Interviewer: The target is the bacterial sporulation transcriptional regulator SpoIIID: MQDYIEQRVVEIGKYILATRATVRQVARFFGVSKSTVHKDVTDRLPRINQKMAKEVKKVLEHNKAERHLRGGEATRQKFLRLRQKST

The starting nanobody, numbered sequentially along its chain, is: QVQLQESGGGLVQAGGSLRLSCAASRSLFDFFFMNWYRQPPGMQRELVATITTSGRAGYADSVKGRFTISRDRARNTVYLQMNSLKPEDTGVYYCNAIFVDLYVIKAYTYWGQGTQVTVSS

The two are predicted to dock like this:
């Protein structure tokens, strides 16, 4: 694995731990594809620092679960909160 | 122990520019991710810009091309150059530093007090 790739992979991992960013946000920030971010975190990072990769995976799985819930329930709950606030 | 002090906020007309500064108390702040957040009136705090330990910069879509984050290692200071300001950029801007400890895999977060930016139409 080339040094610049290893450096990017570690920075992506740090960035996710620090900001709890989604794969899309990381891709946009680092100027790489979402598939590159995914490969960096799932394939490359474990070979560099397995403990770090495990923690990063937890963040990404939490983000994915929250996005699924946001699709319907979060929108409805936001609407209900706005109506209550205005009264 | 990290202390962050923001400065450079104020009132500016739309289309104008401001430069925010964040002075860090630690001499080795190169080990920190340095960030700018903002809190618009009545809204939640949002990430605006970040600069990594290697100097890689990133931006929210709403400010990309108008804002530039940079740092001065000798002064332990990070800057946010804000150009082409819009009323929507109004808010309290916070400096934020994050250290990621790779031994215990934990992030430590530090916040400044905030500086007000008001962009009039």
């Amino acid at each position: 694995m080339q040094d610049y790739i290893e450096q990017r992979v570690v920075e992506i991992g740090k960035y996710i731990l620090a900001t709890r960013a989604t794969v899309r946000q990381v891709a946009r920030f680092f100027g790489v594809s979402k598939s590159t971010v995914h490969k960096d975190v799932t394939d490359r990072l474990p070979r560099i620092n397995q403990k770090m990769a495990k923690e990063v995976k937890k963040v990404l799985e939490h983000n994915k679960a929250e996005r699924h819930l946001r699709g319907g329930e979060a929108t409805r709950q936001k609407f209900l909160r706005l109506r209550q606030k205005s009264t | 122990q990290v202390q962050l002090q923001e400065s450079g906020g104020g009132l500016v007309q739309a289309g104008g520019s401001l430069r925010l500064s964040c002075a860090a108390s630690r001499s080795l702040f190169d080990f920190f991710f340095m960030n700018w957040y903002r809190q618009p009136p009545g809204m939640q705090r949002e990430l605006v810009a970040t600069i990594t330990t290697s100097g890689r910069a990133g931006y929210a879509d709403s400010v990309k091309g108008r804002f530039t984050i940079s740092r001065d290692r000798a002064r332990n200071t990070v800057y946010l150059q804000m150009n082409s300001l819009k009323p929507e950029d109004t808010g309290v801007y916070y400096c934020n530093a994050i250290f990621v400890d790779l031994y215990v895999i934990k992030a430590y977060t530090y916040w400044g007090q905030g500086t007000q930016v008001t962009v009039s139409s």

Designer: All structures and effects discussed here come from computation, not from experiment.

Interviewer: What happens with the nanobody replacements F33Y, T53M and R56K?

Designer: Together they are predicted to be deleterious. In the baseline, CDR1's F33 rests against target K14 and Y15. In CDR2, T53 grazes target E11 and K14, while R56 forms a salt bridge with E11. The variant has no reliable placement, so its contacts are unknown.

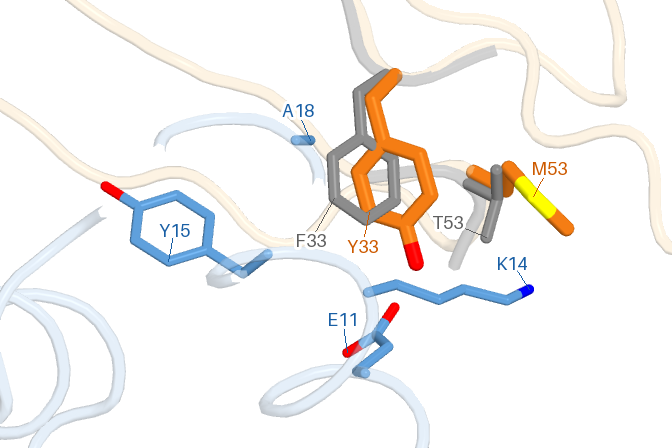
F33Y and T53M are overlaid on the earlier pose near target E11, K14 and Y15, with old side chains gray, new ones orange and target residues blue. Here and below, any dashes link polar atoms that lie close in one sampled model; only those that persist from model to model count as bonds in the text.

Interviewer: How about G58S with Y103D?

Designer: That pair is predicted to be neutral. Serine in CDR2 turns a faint contact with target F29 into packing. Position 103 in CDR3 keeps its hydrogen bond to target K51, a backbone interaction that need not depend on tyrosine. The baseline stays.

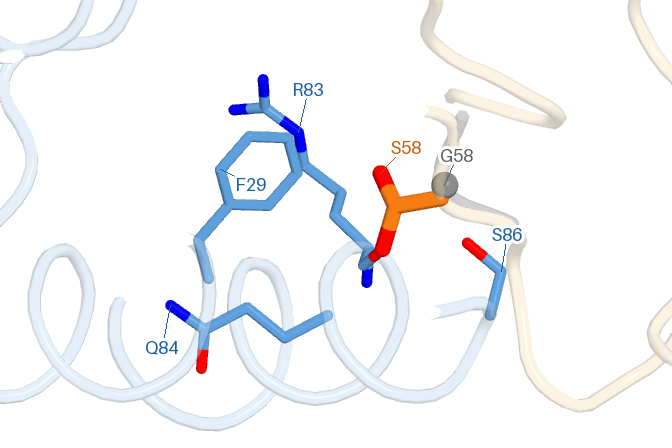
G58S is shown near target F29, with the old binder overlaid on the new pose.

Interviewer: And Y59G with I105T?

Designer: Predicted affinity falls. Y59 in CDR2 only brushes target F29, but I105 in CDR3 nestles against target L17, K51, M52 and E55. Smaller, more polar threonine may suit that patch less well, though the new pose is too uncertain to tell.

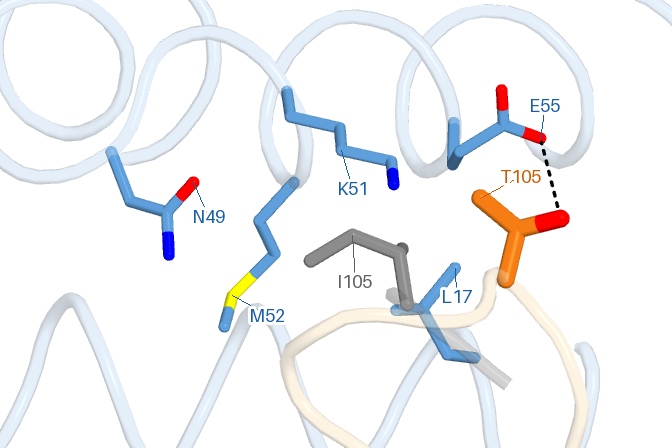
I105T appears with target L17, K51, M52 and E55.

Interviewer: What do R56Q, G58Q and I105R do?

Designer: They are expected to reduce affinity sharply. Glutamine lacks the charge for R56's salt bridge to target E11, position 58 grows beside target F29, and arginine brings charge where I105 meets target L17 and M52. Without a dependable pose, no single cause emerges.

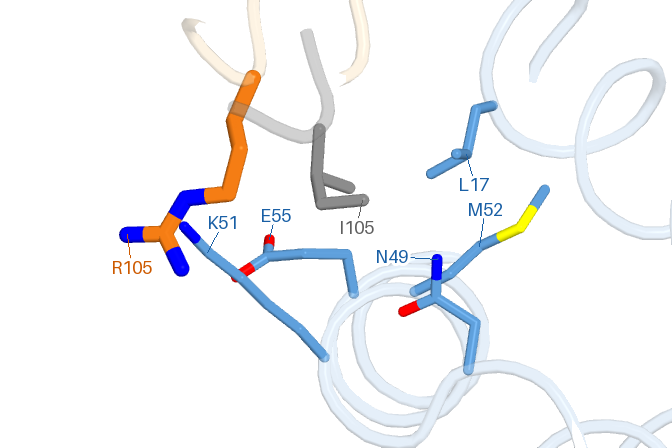
I105R is overlaid on the earlier pose near target L17, K51, M52 and E55.

Interviewer: What about T52N and R56Y in CDR2?

Designer: The design is predicted to be harmful. T52 hydrogen-bonds to target E11 and leans on F29, while R56 pairs with E11 and touches target F30. Both replacements could disturb this cluster, but the variant's position is unresolved.

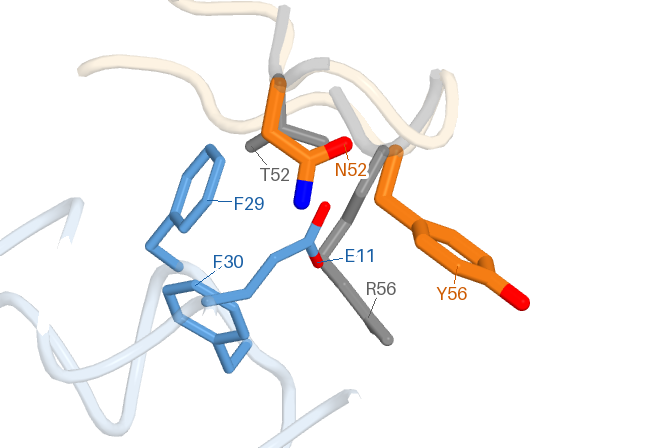
R56Y and T52N are overlaid on the earlier pose beside target E11, F29 and F30.

Interviewer: In CDR3, how do L102S and A107V fare?

Designer: They are predicted to be harmless, with no gain either. S102 gives up leucine's packing against target K14 and M52 and makes a backbone hydrogen bond to target N49. V107 presses on target L17, which alanine hardly reaches, while Y103 loses its bond to target K51. These changes may offset each other, and the baseline stands.

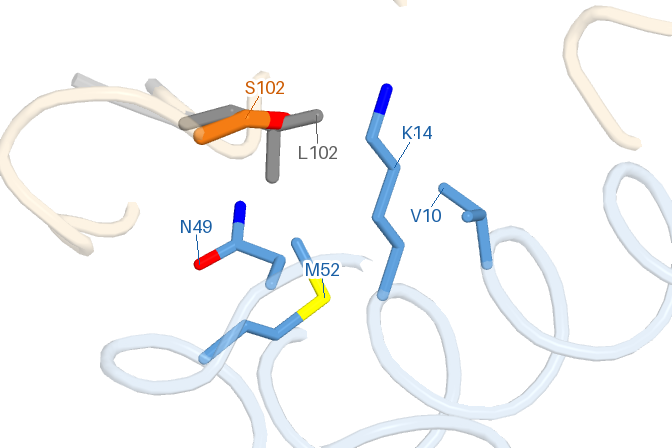
L102S is shown among target K14, N49 and M52.

Interviewer: What follows from S54N, G58L and Y103H?

Designer: Predicted affinity is about level, so none is kept. In CDR2, N54 touches target E11 without serine's hydrogen bonds, and L58 settles against the aromatic target residues Y15, F29 and F30. The pose shifts, with H103 losing the bond to target K51 and T50 leaving target F29. New hydrophobic contact may compensate for the lost bonds.

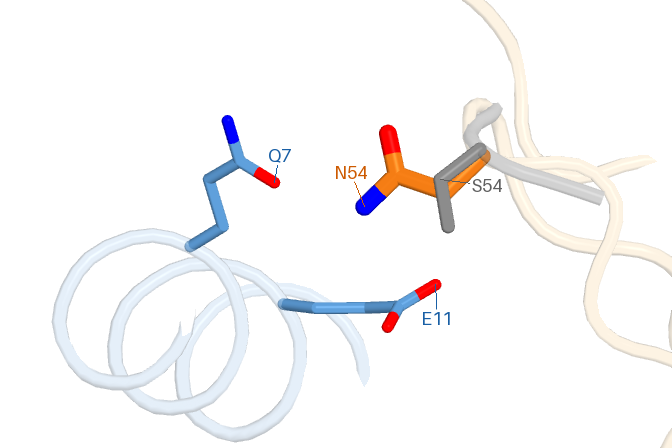
S54N appears beside target Q7 and E11.

Interviewer: And F32D together with G58S?

Designer: Predicted affinity rises substantially. F32 in CDR1 has no lasting contact, whereas D32 lies against target K14 and forms a salt bridge, a natural pairing of carboxylate and lysine. S58 again meets target F29. The bridge is a plausible explanation, though F32D is never seen alone. Both replacements enter the baseline.

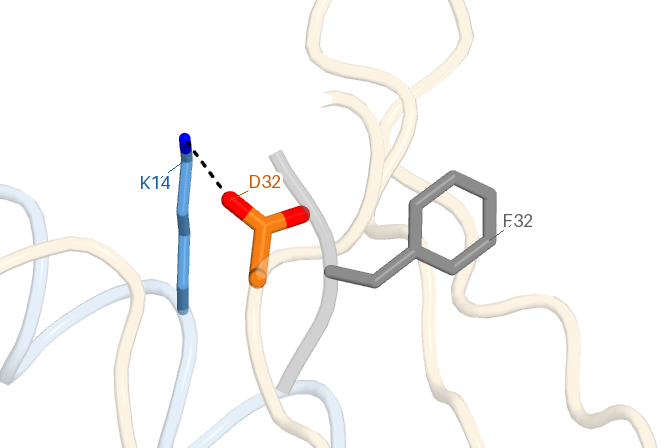
F32D is shown with target K14, with the old binder overlaid on the new pose.

Interviewer: From there, what about T50K, T52N and R56W?

Designer: This design is predicted to be strongly deleterious. K50 loses threonine's contact with target F29, and N52 keeps a hydrogen bond to target E11 but also leaves F29. W56 makes no consistent contact, where arginine engages target E11, F29 and F30. The pose moves, costing S54 its bonds to E11 and F33 its contact with target A18. Fresh contacts from F33 and framework L47 apparently cannot compensate.

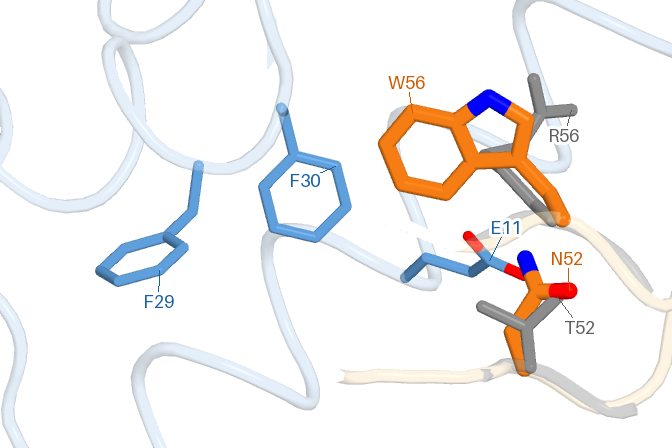
T52N and R56W are shown near target E11, F29 and F30, with the old binder overlaid on the new pose.

Interviewer: How does T53F with R56V turn out?

Designer: The pair is expected to enhance affinity and becomes the baseline. The contacts do not explain why. F53 only skims target E11, as threonine does, and V56 trades arginine's salt bridge and other interactions for slight contact with target E11 and F29. That salt bridge therefore seems dispensable here.

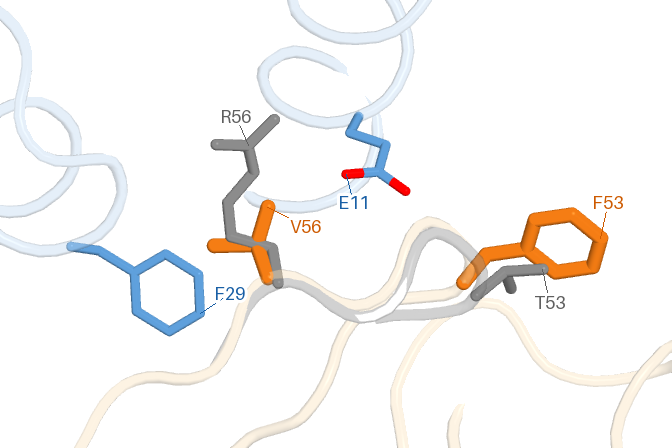
R56V and T53F are shown near target E11 and F29, with the old binder overlaid on the new pose.

Interviewer: What comes of S54L, L102D and I105A?

Designer: Predicted affinity falls steeply. L54 keeps the backbone bond to target E11 but lacks serine's hydrogen-bonding hydroxyl. D102 swaps leucine's packing for a salt bridge with target K14, A105 no longer reaches target L17, and Y103 loses its bond to target K51. The losses seem to outweigh the new bridge.

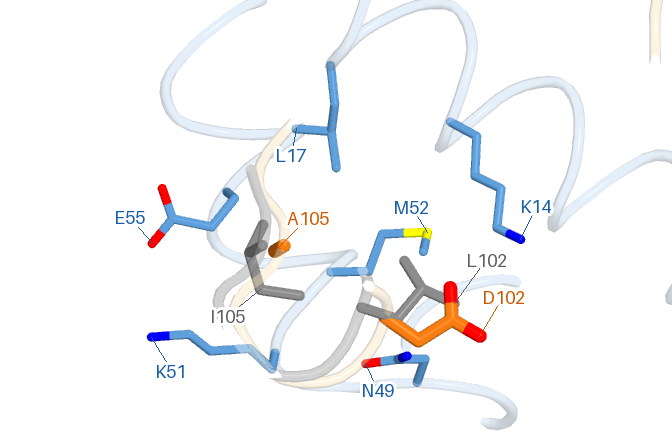
I105A and L102D appear with target K14, L17, K51 and M52.

Interviewer: And L102D with A107V and T109R, all in CDR3?

Designer: That combination is predicted to be beneficial. D102 leaves target M52 but stays against target K14, adding a salt bridge there and a backbone hydrogen bond to target N49. V107 extends alanine's contact with target A18 to L17, which I105 now releases. R109 hydrogen-bonds to the backbone of A18, where threonine has no regular contact. All three join the baseline and share the credit.

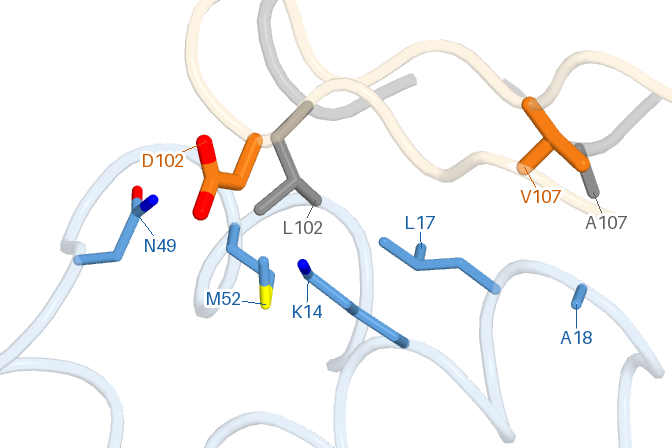
L102D and A107V are shown with target K14, L17, A18 and N49.

Interviewer: What is the effect of D32E, S54G and D102E?

Designer: They are predicted to be very harmful. Both glutamates keep the salt bridges to target K14, and E102 also reaches target M52. G54, however, loses serine's contact with target Q7 and its bonds to E11, and F53's backbone bond to E11, present in this baseline, disappears. Those losses could explain the drop, though the longer acids may contribute.

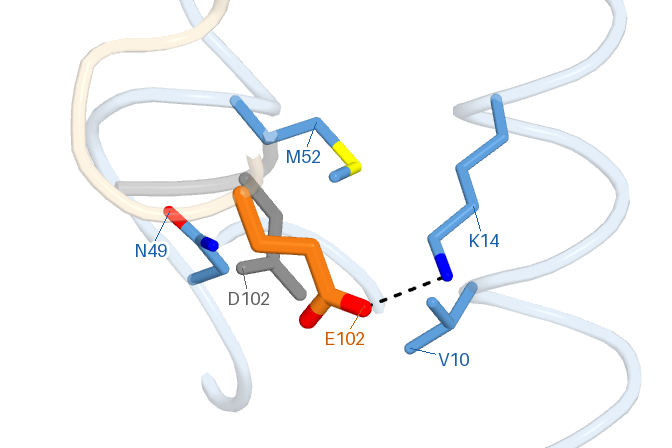
D102E appears among target K14, N49 and M52.

Interviewer: How about F33Y, I105W and Y110G?

Designer: A large fall in affinity is predicted. F33 lies against target K14, Y15 and A18, and I105 against target K51, M52 and E55, so larger side chains might crowd either site. Y110 in CDR3 has no persistent contact. No trustworthy pose is available to check this.

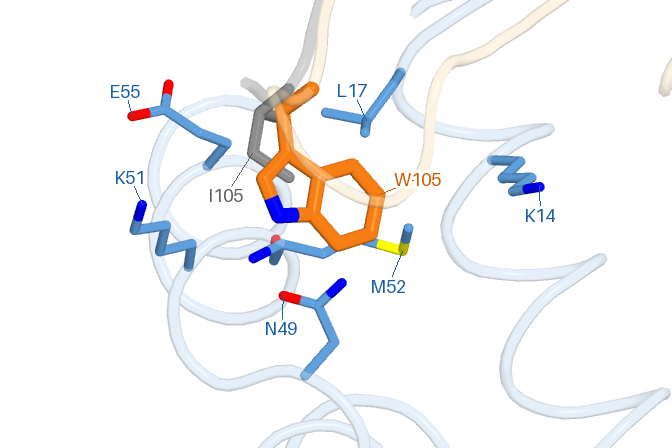
I105W is overlaid on the earlier pose near target K51, M52 and E55.

Interviewer: What do F33T, V100W and Y110T give?

Designer: These are expected to reduce affinity greatly. Threonine removes F33's ring from beside target K14, Y15 and A18, and tryptophan adds bulk where CDR3's V100 meets K14. Y110 has no steady contact to lose. The binder's placement is uncertain, so poor fit is only an inference.

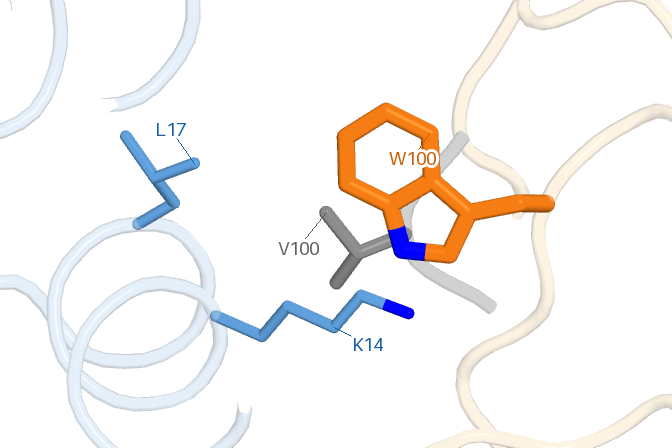
V100W is overlaid on the earlier pose beside target K14 and L17.

Interviewer: And F53Y with S54V?

Designer: The pair is predicted to be deleterious. Both positions keep their backbone bonds to target E11, and V54 sits against target Q7 and E11, but serine's side-chain hydrogen bond is gone. That loss is a plausible cause, although F53Y comes with it.

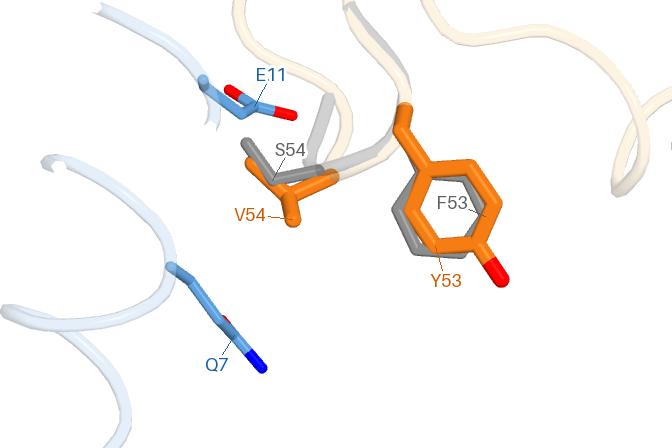
S54V and F53Y are shown with target Q7 and E11.

Interviewer: What about F33Y with V100Y?

Designer: Predicted affinity drops markedly. F33 and V100 both lie against target K14, and tyrosine adds a hydroxyl to the first and a whole ring to the second. Crowding is conceivable, but the variant cannot be positioned with confidence.

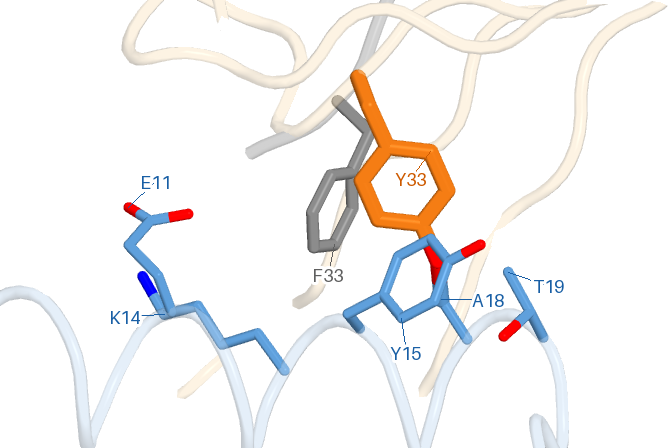
F33Y appears with target K14, Y15 and A18.

Interviewer: Which design is best overall?

Designer: The baseline carrying F32D, T53F, R56V, G58S, L102D, A107V and T109R. It has a confidently modelled interface and is predicted to bind much better than the start.

Its sequence is: QVQLQESGGGLVQAGGSLRLSCAASRSLFDFDFMNWYRQPPGMQRELVATITFSGVASYADSVKGRFTISRDRARNTVYLQMNSLKPEDTGVYYCNAIFVDDYVIKVYRYWGQGTQVTVSS

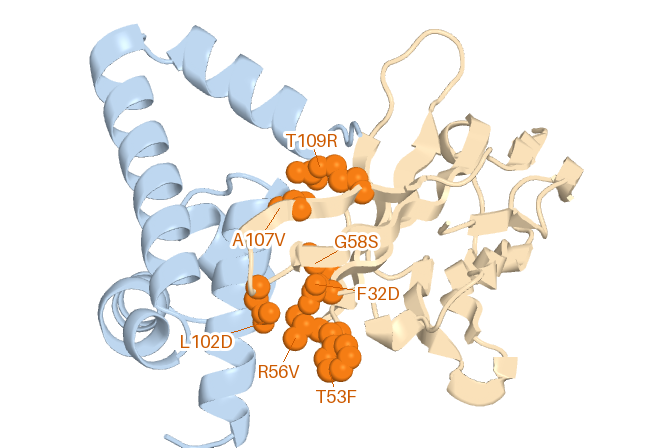
The whole final complex shows the target in pale blue and the binder in pale orange, with side chains that differ from the start as orange spheres.

Interviewer: What does this target want from a binder?

Designer: The predictions favor short acidic side chains at binder positions 32 and 102, both pairing with target K14, with F33 and compact V100 against the same lysine. For target E11, they favor the hydroxyls of T52 and S54, supported by the backbone at 53 and 54.

Modestly sized side chains suit the hydrophobic surfaces. Binder T50, V56 and S58 meet target F29, with V56 reaching F30 in the final model. Binder I98 and V107 cover target A18, V107 also touches L17, and I105 lies against target K51, M52 and E55. R109 adds a hydrogen bond to the target backbone.

The predictions argue against replacing F33 or I105, putting large aromatics at 100, or crowding the region around 50 and 52. Removing the hydroxyl of S54 also looks unfavorable, with one neutral design as the exception. Because every replacement comes in combination, these preferences remain inferences about individual positions.